Substitutions in a nanobody directed at ClpS

Our target was the bacterial ATP-dependent Clp protease adapter protein ClpS.

Target sequence: MGASTSTIQKTRVKVKEPKRYKVIMHNDDFTSMEFVIFVLMNIFNKNEMEANDLMMKVHKGGSAIVGTYSYDIAKSKMEKTTALARQEGFPFKVTIEVV

Starting nanobody, numbered sequentially: EVQLVESGGGVVQPGGSLRLSCAASGFTFSNYYMSWVRQAPGKGPEWVSSISPSGSGTYYADSVKGRFTISRDNSKNTLYLQMNSLRPEDTALYYCAREEYIGPGAIDKSSQGTLVTVSS

The two are predicted to dock like this:
């Protein structure tokens, strides 16, 4: 008469790594390069070389990932960038996307 | 008014070298990205290289990496393209362009370009 070995059923709390969001800049024919460099350096904390590289990826590749953040930070940076762009009259498109 | 004048083209043998110049006037040259664009016979325009306003960032099409070097002298309002190890497929009319917007630029129709012919 064998004792039933109960399987230890761990209630695994899914430890959800917080989702990461990539921020994507998209090119257009009206937003100045100077504005995008300013945003990359001052909102996304890029140095001059990094900002130049990213701006060129947007320019030649149509879009580029400029940072990866938690949702709240990605959204805040997207919204701040968009507000600044509209103040300057630029149609600059910035999106966020889950990684 | 914005003026861009290219020079330095010519006929050279494969493996040869040329240095193109672009004299800029009518704008604050040091504030702008500058590019070289070429157009081969029967083809559309092809981006070759770009350089950041300070000269710290240089960028190249894959077809020219390691052979071409873009540079600028902001004190002389002049853009350069050093072309080494030239190949027949580099034969084209070369234009410089001022870049202002994050979308693709167009060739400045007011410039003549400078012709590079690579043939034996």
């Amino acid at each position: 008469m064998g004792a039933s070995t109960s399987t230890i059923q761990k209630t695994r709390v899914k430890v959800k790594e917080p989702k990461r969001y990539k921020v994507i800049m998209h090119n257009d024919d009206f937003t100045s390069m100077e504005f995008v460099i300013f945003v990359l350096m001052n909102i996304f904390n890029k140095n001059e070389m990094e900002a130049n590289d990213l701006m060129m990826k947007v320019h030649k590749g149509g879009s580029a990932i400029v940072g990866t953040y938690s949702y709240d930070i990605a959204k805040s940076k997207m919204e701040k960038t968009t507000a600044l762009a509209r103040q300057e009259g630029f149609p600059f498109k910035v999106t966020i996307e889950v990684v | 008014e914005v003026q861009l004048v290219e020079s330095g083209g010519g006929v050279v043998q494969p493996g040869g070298s040329l240095r193109l110049s672009c004299a800029a006037s009518g704008f604050t040259f040091s504030n702008y990205y500058m590019s070289w664009v070429r157009q081969a016979p029967g083809k559309g325009p092809e981006w070759v290289s770009s350089i950041s306003p300070s000269g710290s960032g240089t960028y190249y099409a894959d077809s020219v990496k390691g052979r071409f070097t873009i540079s600028r002298d902001n004190s002389k309002n002049t853009l350069y393209l050093q072309m080494n190890s030239l190949r027949p497929e580099d034969t084209a009319l070369y234009y410089c362009a001022r870049e202002e917007y994050i979308g693709p630029g167009a060739i400045d129709k007011s410039s003549q370009g400078t012709l590079v012919t690579v043939s034996s």

Every structure and effect on binding here came from computation rather than experiment.

1. The first mutant changed the binder's E to K at position 100 and Y to G at position 101. E100 had made a backbone hydrogen bond with target M33, and Y101 had rested against target D29 and F30. Predicted binding was reduced, so the starting design remained the running best. K100 kept the backbone bond, but G101 only grazed the target, making the missing ring the likelier cause.

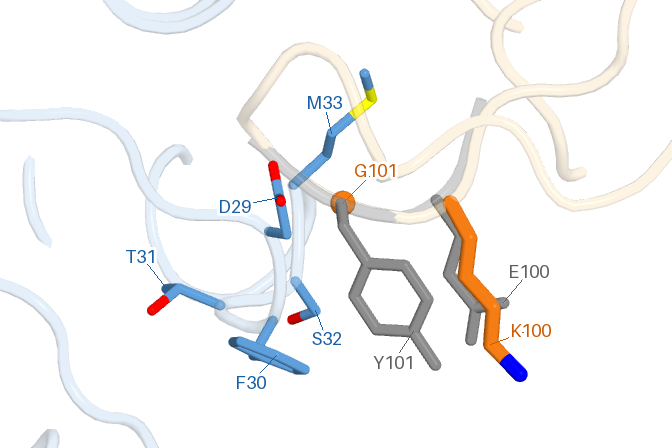
E to K at position 100 and Y to G at position 101 near target D29, F30 and M33, with old side chains gray, new ones orange and target residues blue. Each close-up shows one of several predicted models, with close polar atoms joined by dashes; the description keeps to bonds found in a majority of the models.

2. Next came Y to W at position 33 and A to S at position 106. Y33 had touched target M33, M55 and M56 and hydrogen-bonded to N52, while A106 had no lasting contact. Predicted binding improved, and both substitutions were carried forward. W33 lay against all four residues without that bond, and binder S56 gained a hydrogen bond to target E48. Since S106 found no steady partner, the gain probably came from a broader ring meeting the flexible, nonpolar methionines.

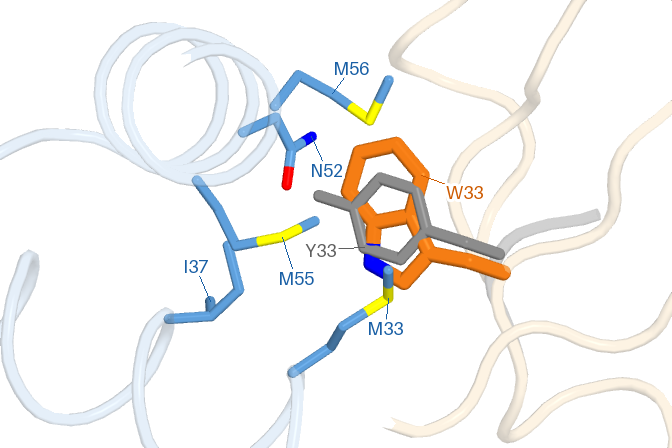
Y to W at position 33, beside target M33, N52, M55 and M56.

3. This mutant combined Y to R at position 59 with I to A at position 102. Y59 had covered target N52, D53 and M56, hydrogen-bonding to D53. I102 had nestled among target N27, D28, T31, M33, V36 and F92. Predicted binding was greatly reduced, and no reliable binding arrangement emerged. Losing either the aromatic ring or the isoleucine's nonpolar bulk could have been responsible.

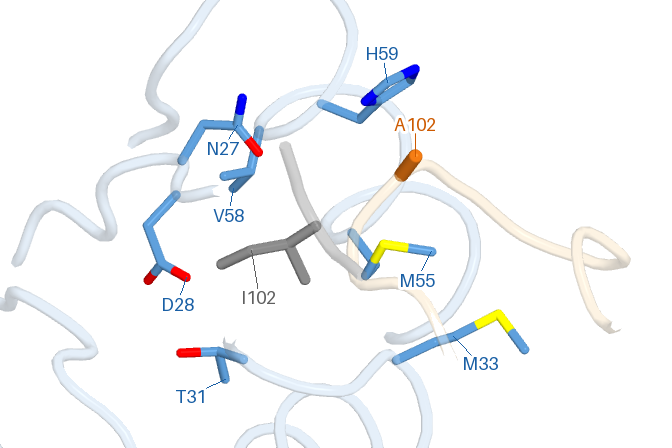
I to A at position 102, among target N27, D28, T31 and M33.

4. We then had W to D at position 33 and S to T at position 52. W33 had lain on the target's methionine patch, whereas S52 had only brushed target N52. The pair sharply reduced predicted binding and left the nanobody's placement uncertain. A small, charged aspartate presumably suited the methionines poorly, although its effect was not isolated.

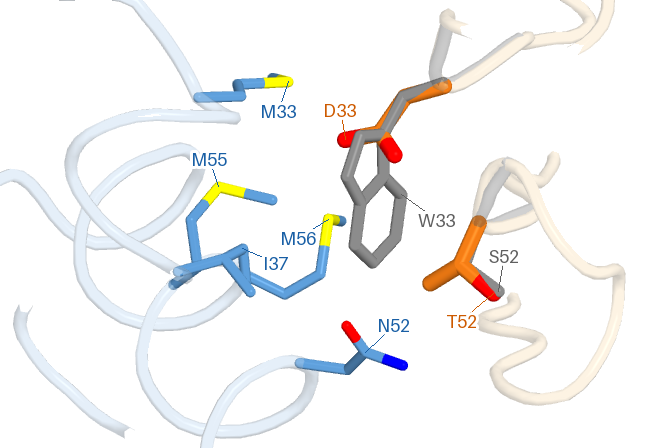
W to D at position 33 and S to T at position 52, laid onto the earlier pose near target M33, N52 and M56.

5. Another mutant paired E to K at position 99 with I to Y at position 102. Both original residues had touched target M33, and I102 also shared a backbone hydrogen bond with target T31. Predicted binding was much reduced, with no dependable complex to inspect. Tyrosine may have been too large for the isoleucine's niche, or the charge reversal may have hurt.

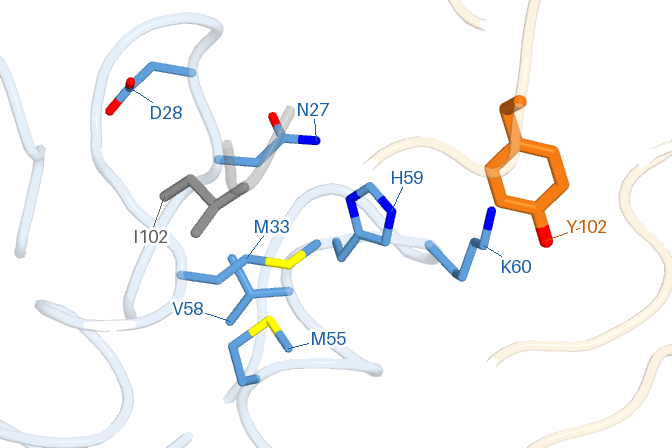
I to Y at position 102, overlaid on the earlier pose beside target N27, M33 and H59.

6. Here the substitutions were E to V at position 99 and G to H at position 103. E99 had leaned on target M33, and the G103 backbone had hydrogen-bonded to target D28 and H59. A large reduction in predicted binding followed, and the model settled on no convincing complex. That close backbone approach may have required glycine's small size and flexibility.

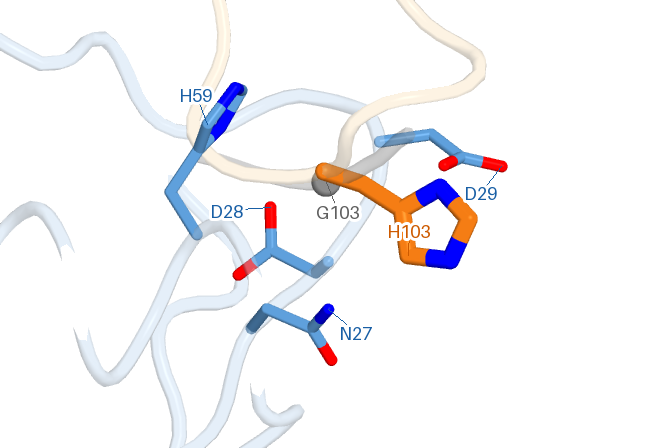
G to H at position 103, near target D28 and H59.

7. W to S at position 33 came with E to I at position 99, replacing two residues that had met target M33. Predicted binding was strongly reduced, and the new contacts could not be trusted. Like aspartate, serine probably left the methionines uncovered, though the loss of E99 could have contributed.

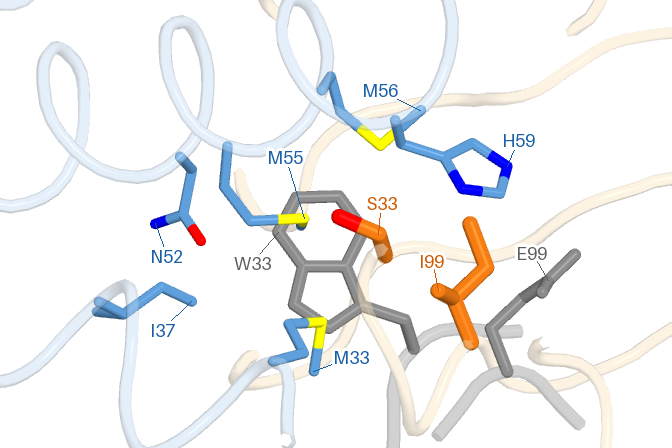
W to S at position 33 and E to I at position 99, near target M33, M56 and H59.

8. The following mutant carried S to T at position 52, which had skimmed target N52, and G to F at position 103, whose backbone had engaged target D28 and H59. These greatly reduced predicted binding, leaving no credible placement. A bulky ring plausibly disrupted the close backbone fit, but the threonine was never tested alone.

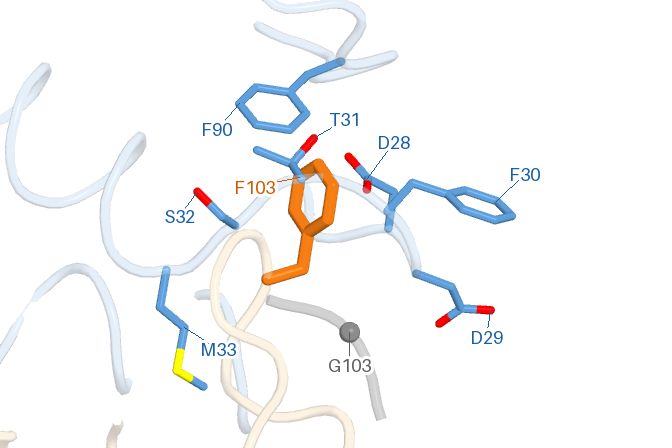
G to F at position 103, superimposed on the earlier pose near target D28, D29 and T31.

9. Then came S to D at position 54 and E to D at position 100. S54 had hydrogen-bonded to target E48, and the E100 backbone to target M33. Predicted binding was severely reduced. D100 preserved its bond, but D54 put a negative charge beside target E48, and binder S56 and Y59 each lost a hydrogen bond. Repulsion was the likely explanation.

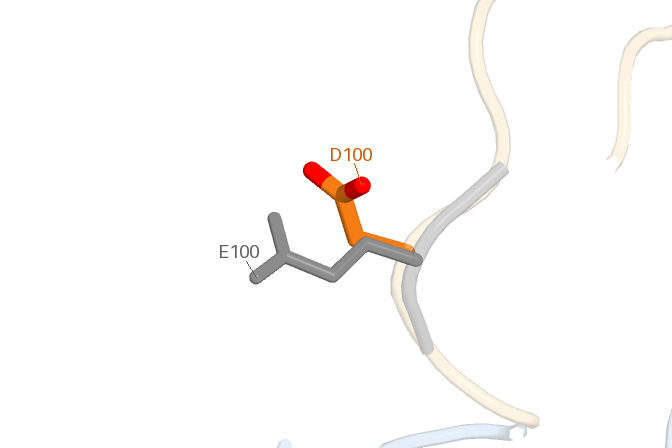
E to D at position 100, with no target residue close enough to draw.

10. S to I at position 56 was joined by G to Q at position 103. The serine had hydrogen-bonded to target E48, and the glycine to target D28 and H59. The reduction in predicted binding was large, and the geometry was unresolved. Glutamine, like histidine and phenylalanine, may have crowded position 103, though each came with another substitution.

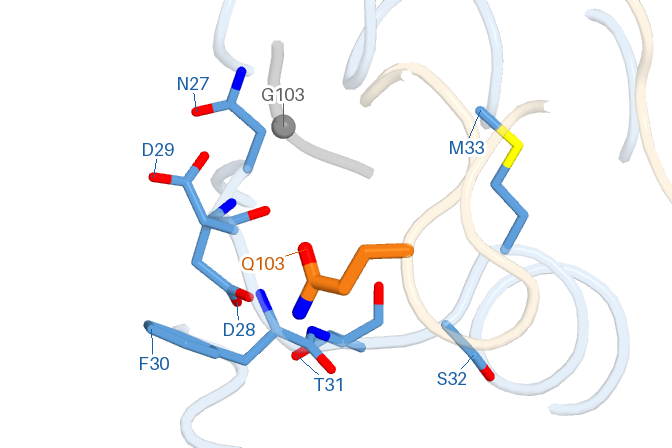
G to Q at position 103, placed on the earlier pose near target N27, D28 and D29.

11. This mutant made S to V at position 52 and G to L at position 57, where both residues had scarcely reached target N52. Predicted binding was greatly reduced, without a trustworthy complex. Such faint contacts did not explain the loss; perhaps the binder's loop needed small residues to hold its shape.

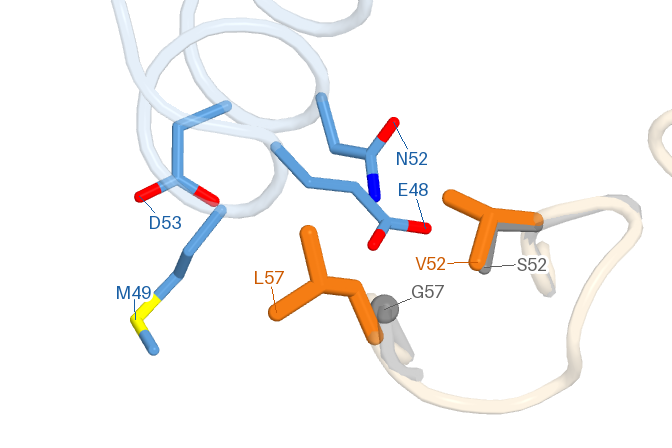
S to V at position 52 and G to L at position 57, laid onto the earlier pose near target E48 and N52.

12. The running best, still mutant 2, next received Y to R at position 101 and G to N at position 105. Y101 had contacted target D29 and F30, while G105 had no steady partner. Predicted binding was improved, and this became the running best. R101 retained those contacts and hydrogen-bonded to the backbone of target D29, while N105 bonded to D29 through both backbone and side chain. Offering hydrogen-bond donors to this acidic loop apparently outweighed the bonds lost elsewhere, including those to target E48.

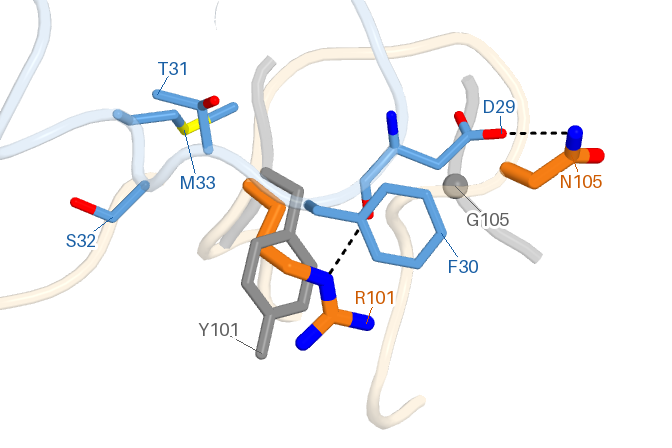
Y to R at position 101 and G to N at position 105, beside target D29, F30 and T31.

13. We turned to S to L at position 56 and E to R at position 100. S56 by then only grazed target E48 and N52, and E100 still bonded to the backbone of target M33. The pair improved predicted binding and was kept. L56 settled against the target helix at E48 and M49, binder S54 regained its bond to E48, and R100 preserved the backbone bond. The added nonpolar contact may have helped, as may removing negative charge from a loop facing target aspartates.

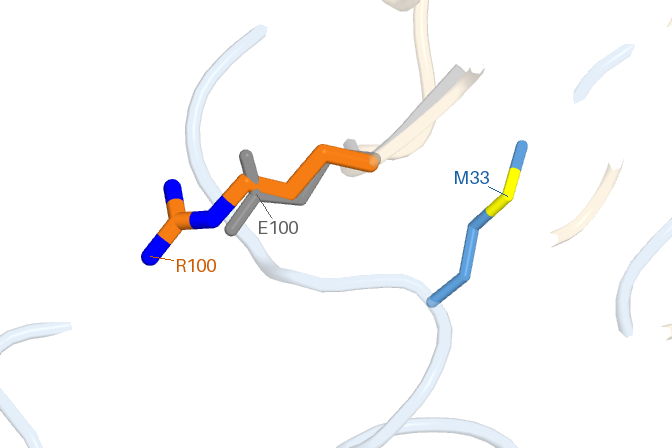
E to R at position 100, beside target M33.

14. Next were R to A at position 101 and S to G at position 106. R101 had rested on target F30, and S106 had brushed target M33 and H59. Predicted binding was essentially unchanged, so mutant 13 remained the running best. A101 still reached target D29 and F30, suggesting that even a methyl group supplied contact that glycine could not.

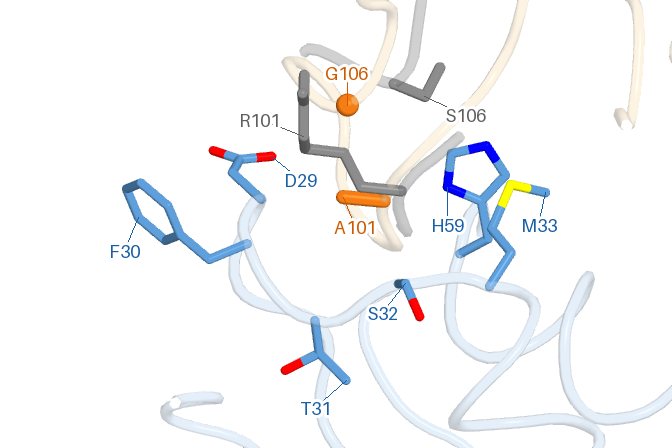
R to A at position 101 and S to G at position 106, near target D29, F30 and H59.

15. L to F at position 56 accompanied R to H at position 101. The leucine had touched target E48 and M49, and the arginine target F30. This left predicted binding about the same, and neither substitution was kept. F56 held on to target M49, while H101 and N105 hydrogen-bonded to target D29. The extra bonds brought no clear gain, perhaps because they merely replaced bonds to water.

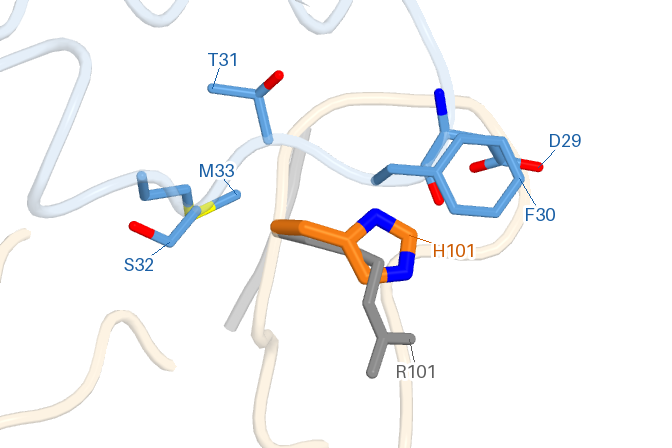
R to H at position 101, beside target D29 and F30.

16. This mutant brought L to R at position 56 and N to M at position 105. L56 had lain against target E48 and M49, while N105 only skimmed target D29 in the running best. Predicted binding was reduced, and the pair was dropped. R56 formed a salt bridge with target E48 but lost M49, and M105 leaned on target D29. The charge pair may have been a poor exchange for nonpolar contact.

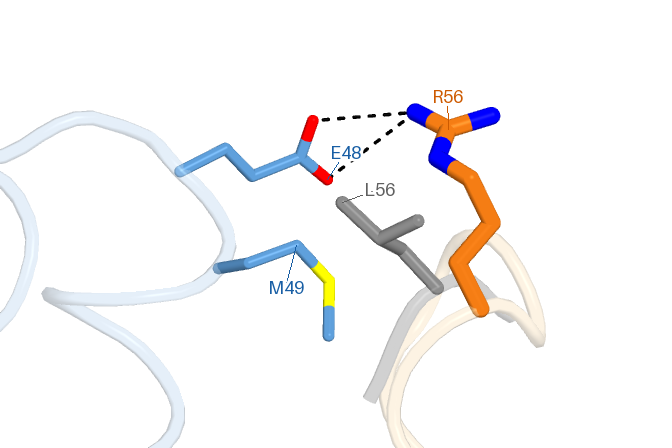
L to R at position 56, beside target E48 and M49.

The best design overall was mutant 13, with a confidently modelled interface and greatly improved predicted binding over the start. Its new residues were W33, L56, R100, R101, N105 and S106.

Final sequence: EVQLVESGGGVVQPGGSLRLSCAASGFTFSNYWMSWVRQAPGKGPEWVSSISPSGLGTYYADSVKGRFTISRDNSKNTLYLQMNSLRPEDTALYYCARERRIGPNSIDKSSQGTLVTVSS

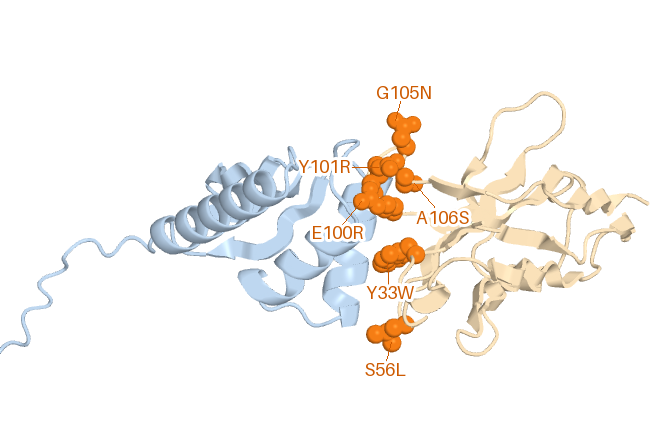
The final complex, with the target pale blue, the binder pale orange and side chains that differ from the start as orange spheres.

So what did ClpS want from a binder? Along the target's helices, the predictions favored a large aromatic at binder position 33 over the methionines, Y59 against target D53 and M56, a neutral hydrogen-bond donor at 54 beside target E48, and leucine or phenylalanine at 56 against target M49. At the target's acidic loop, they favored keeping binder I102 for its nonpolar fit and G103 for its close backbone bonds, with E99 nearby against target M33 and H59. Binder position 100 bonded through its backbone, while 101 accepted several side chains.

With the caution that substitutions always came in pairs, the predictions argued against small polar residues at binder position 33, negative charge at 54, arginine at 56, glycine at 101, added bulk at 52, 57 or 103, and replacing Y59, E99 or I102.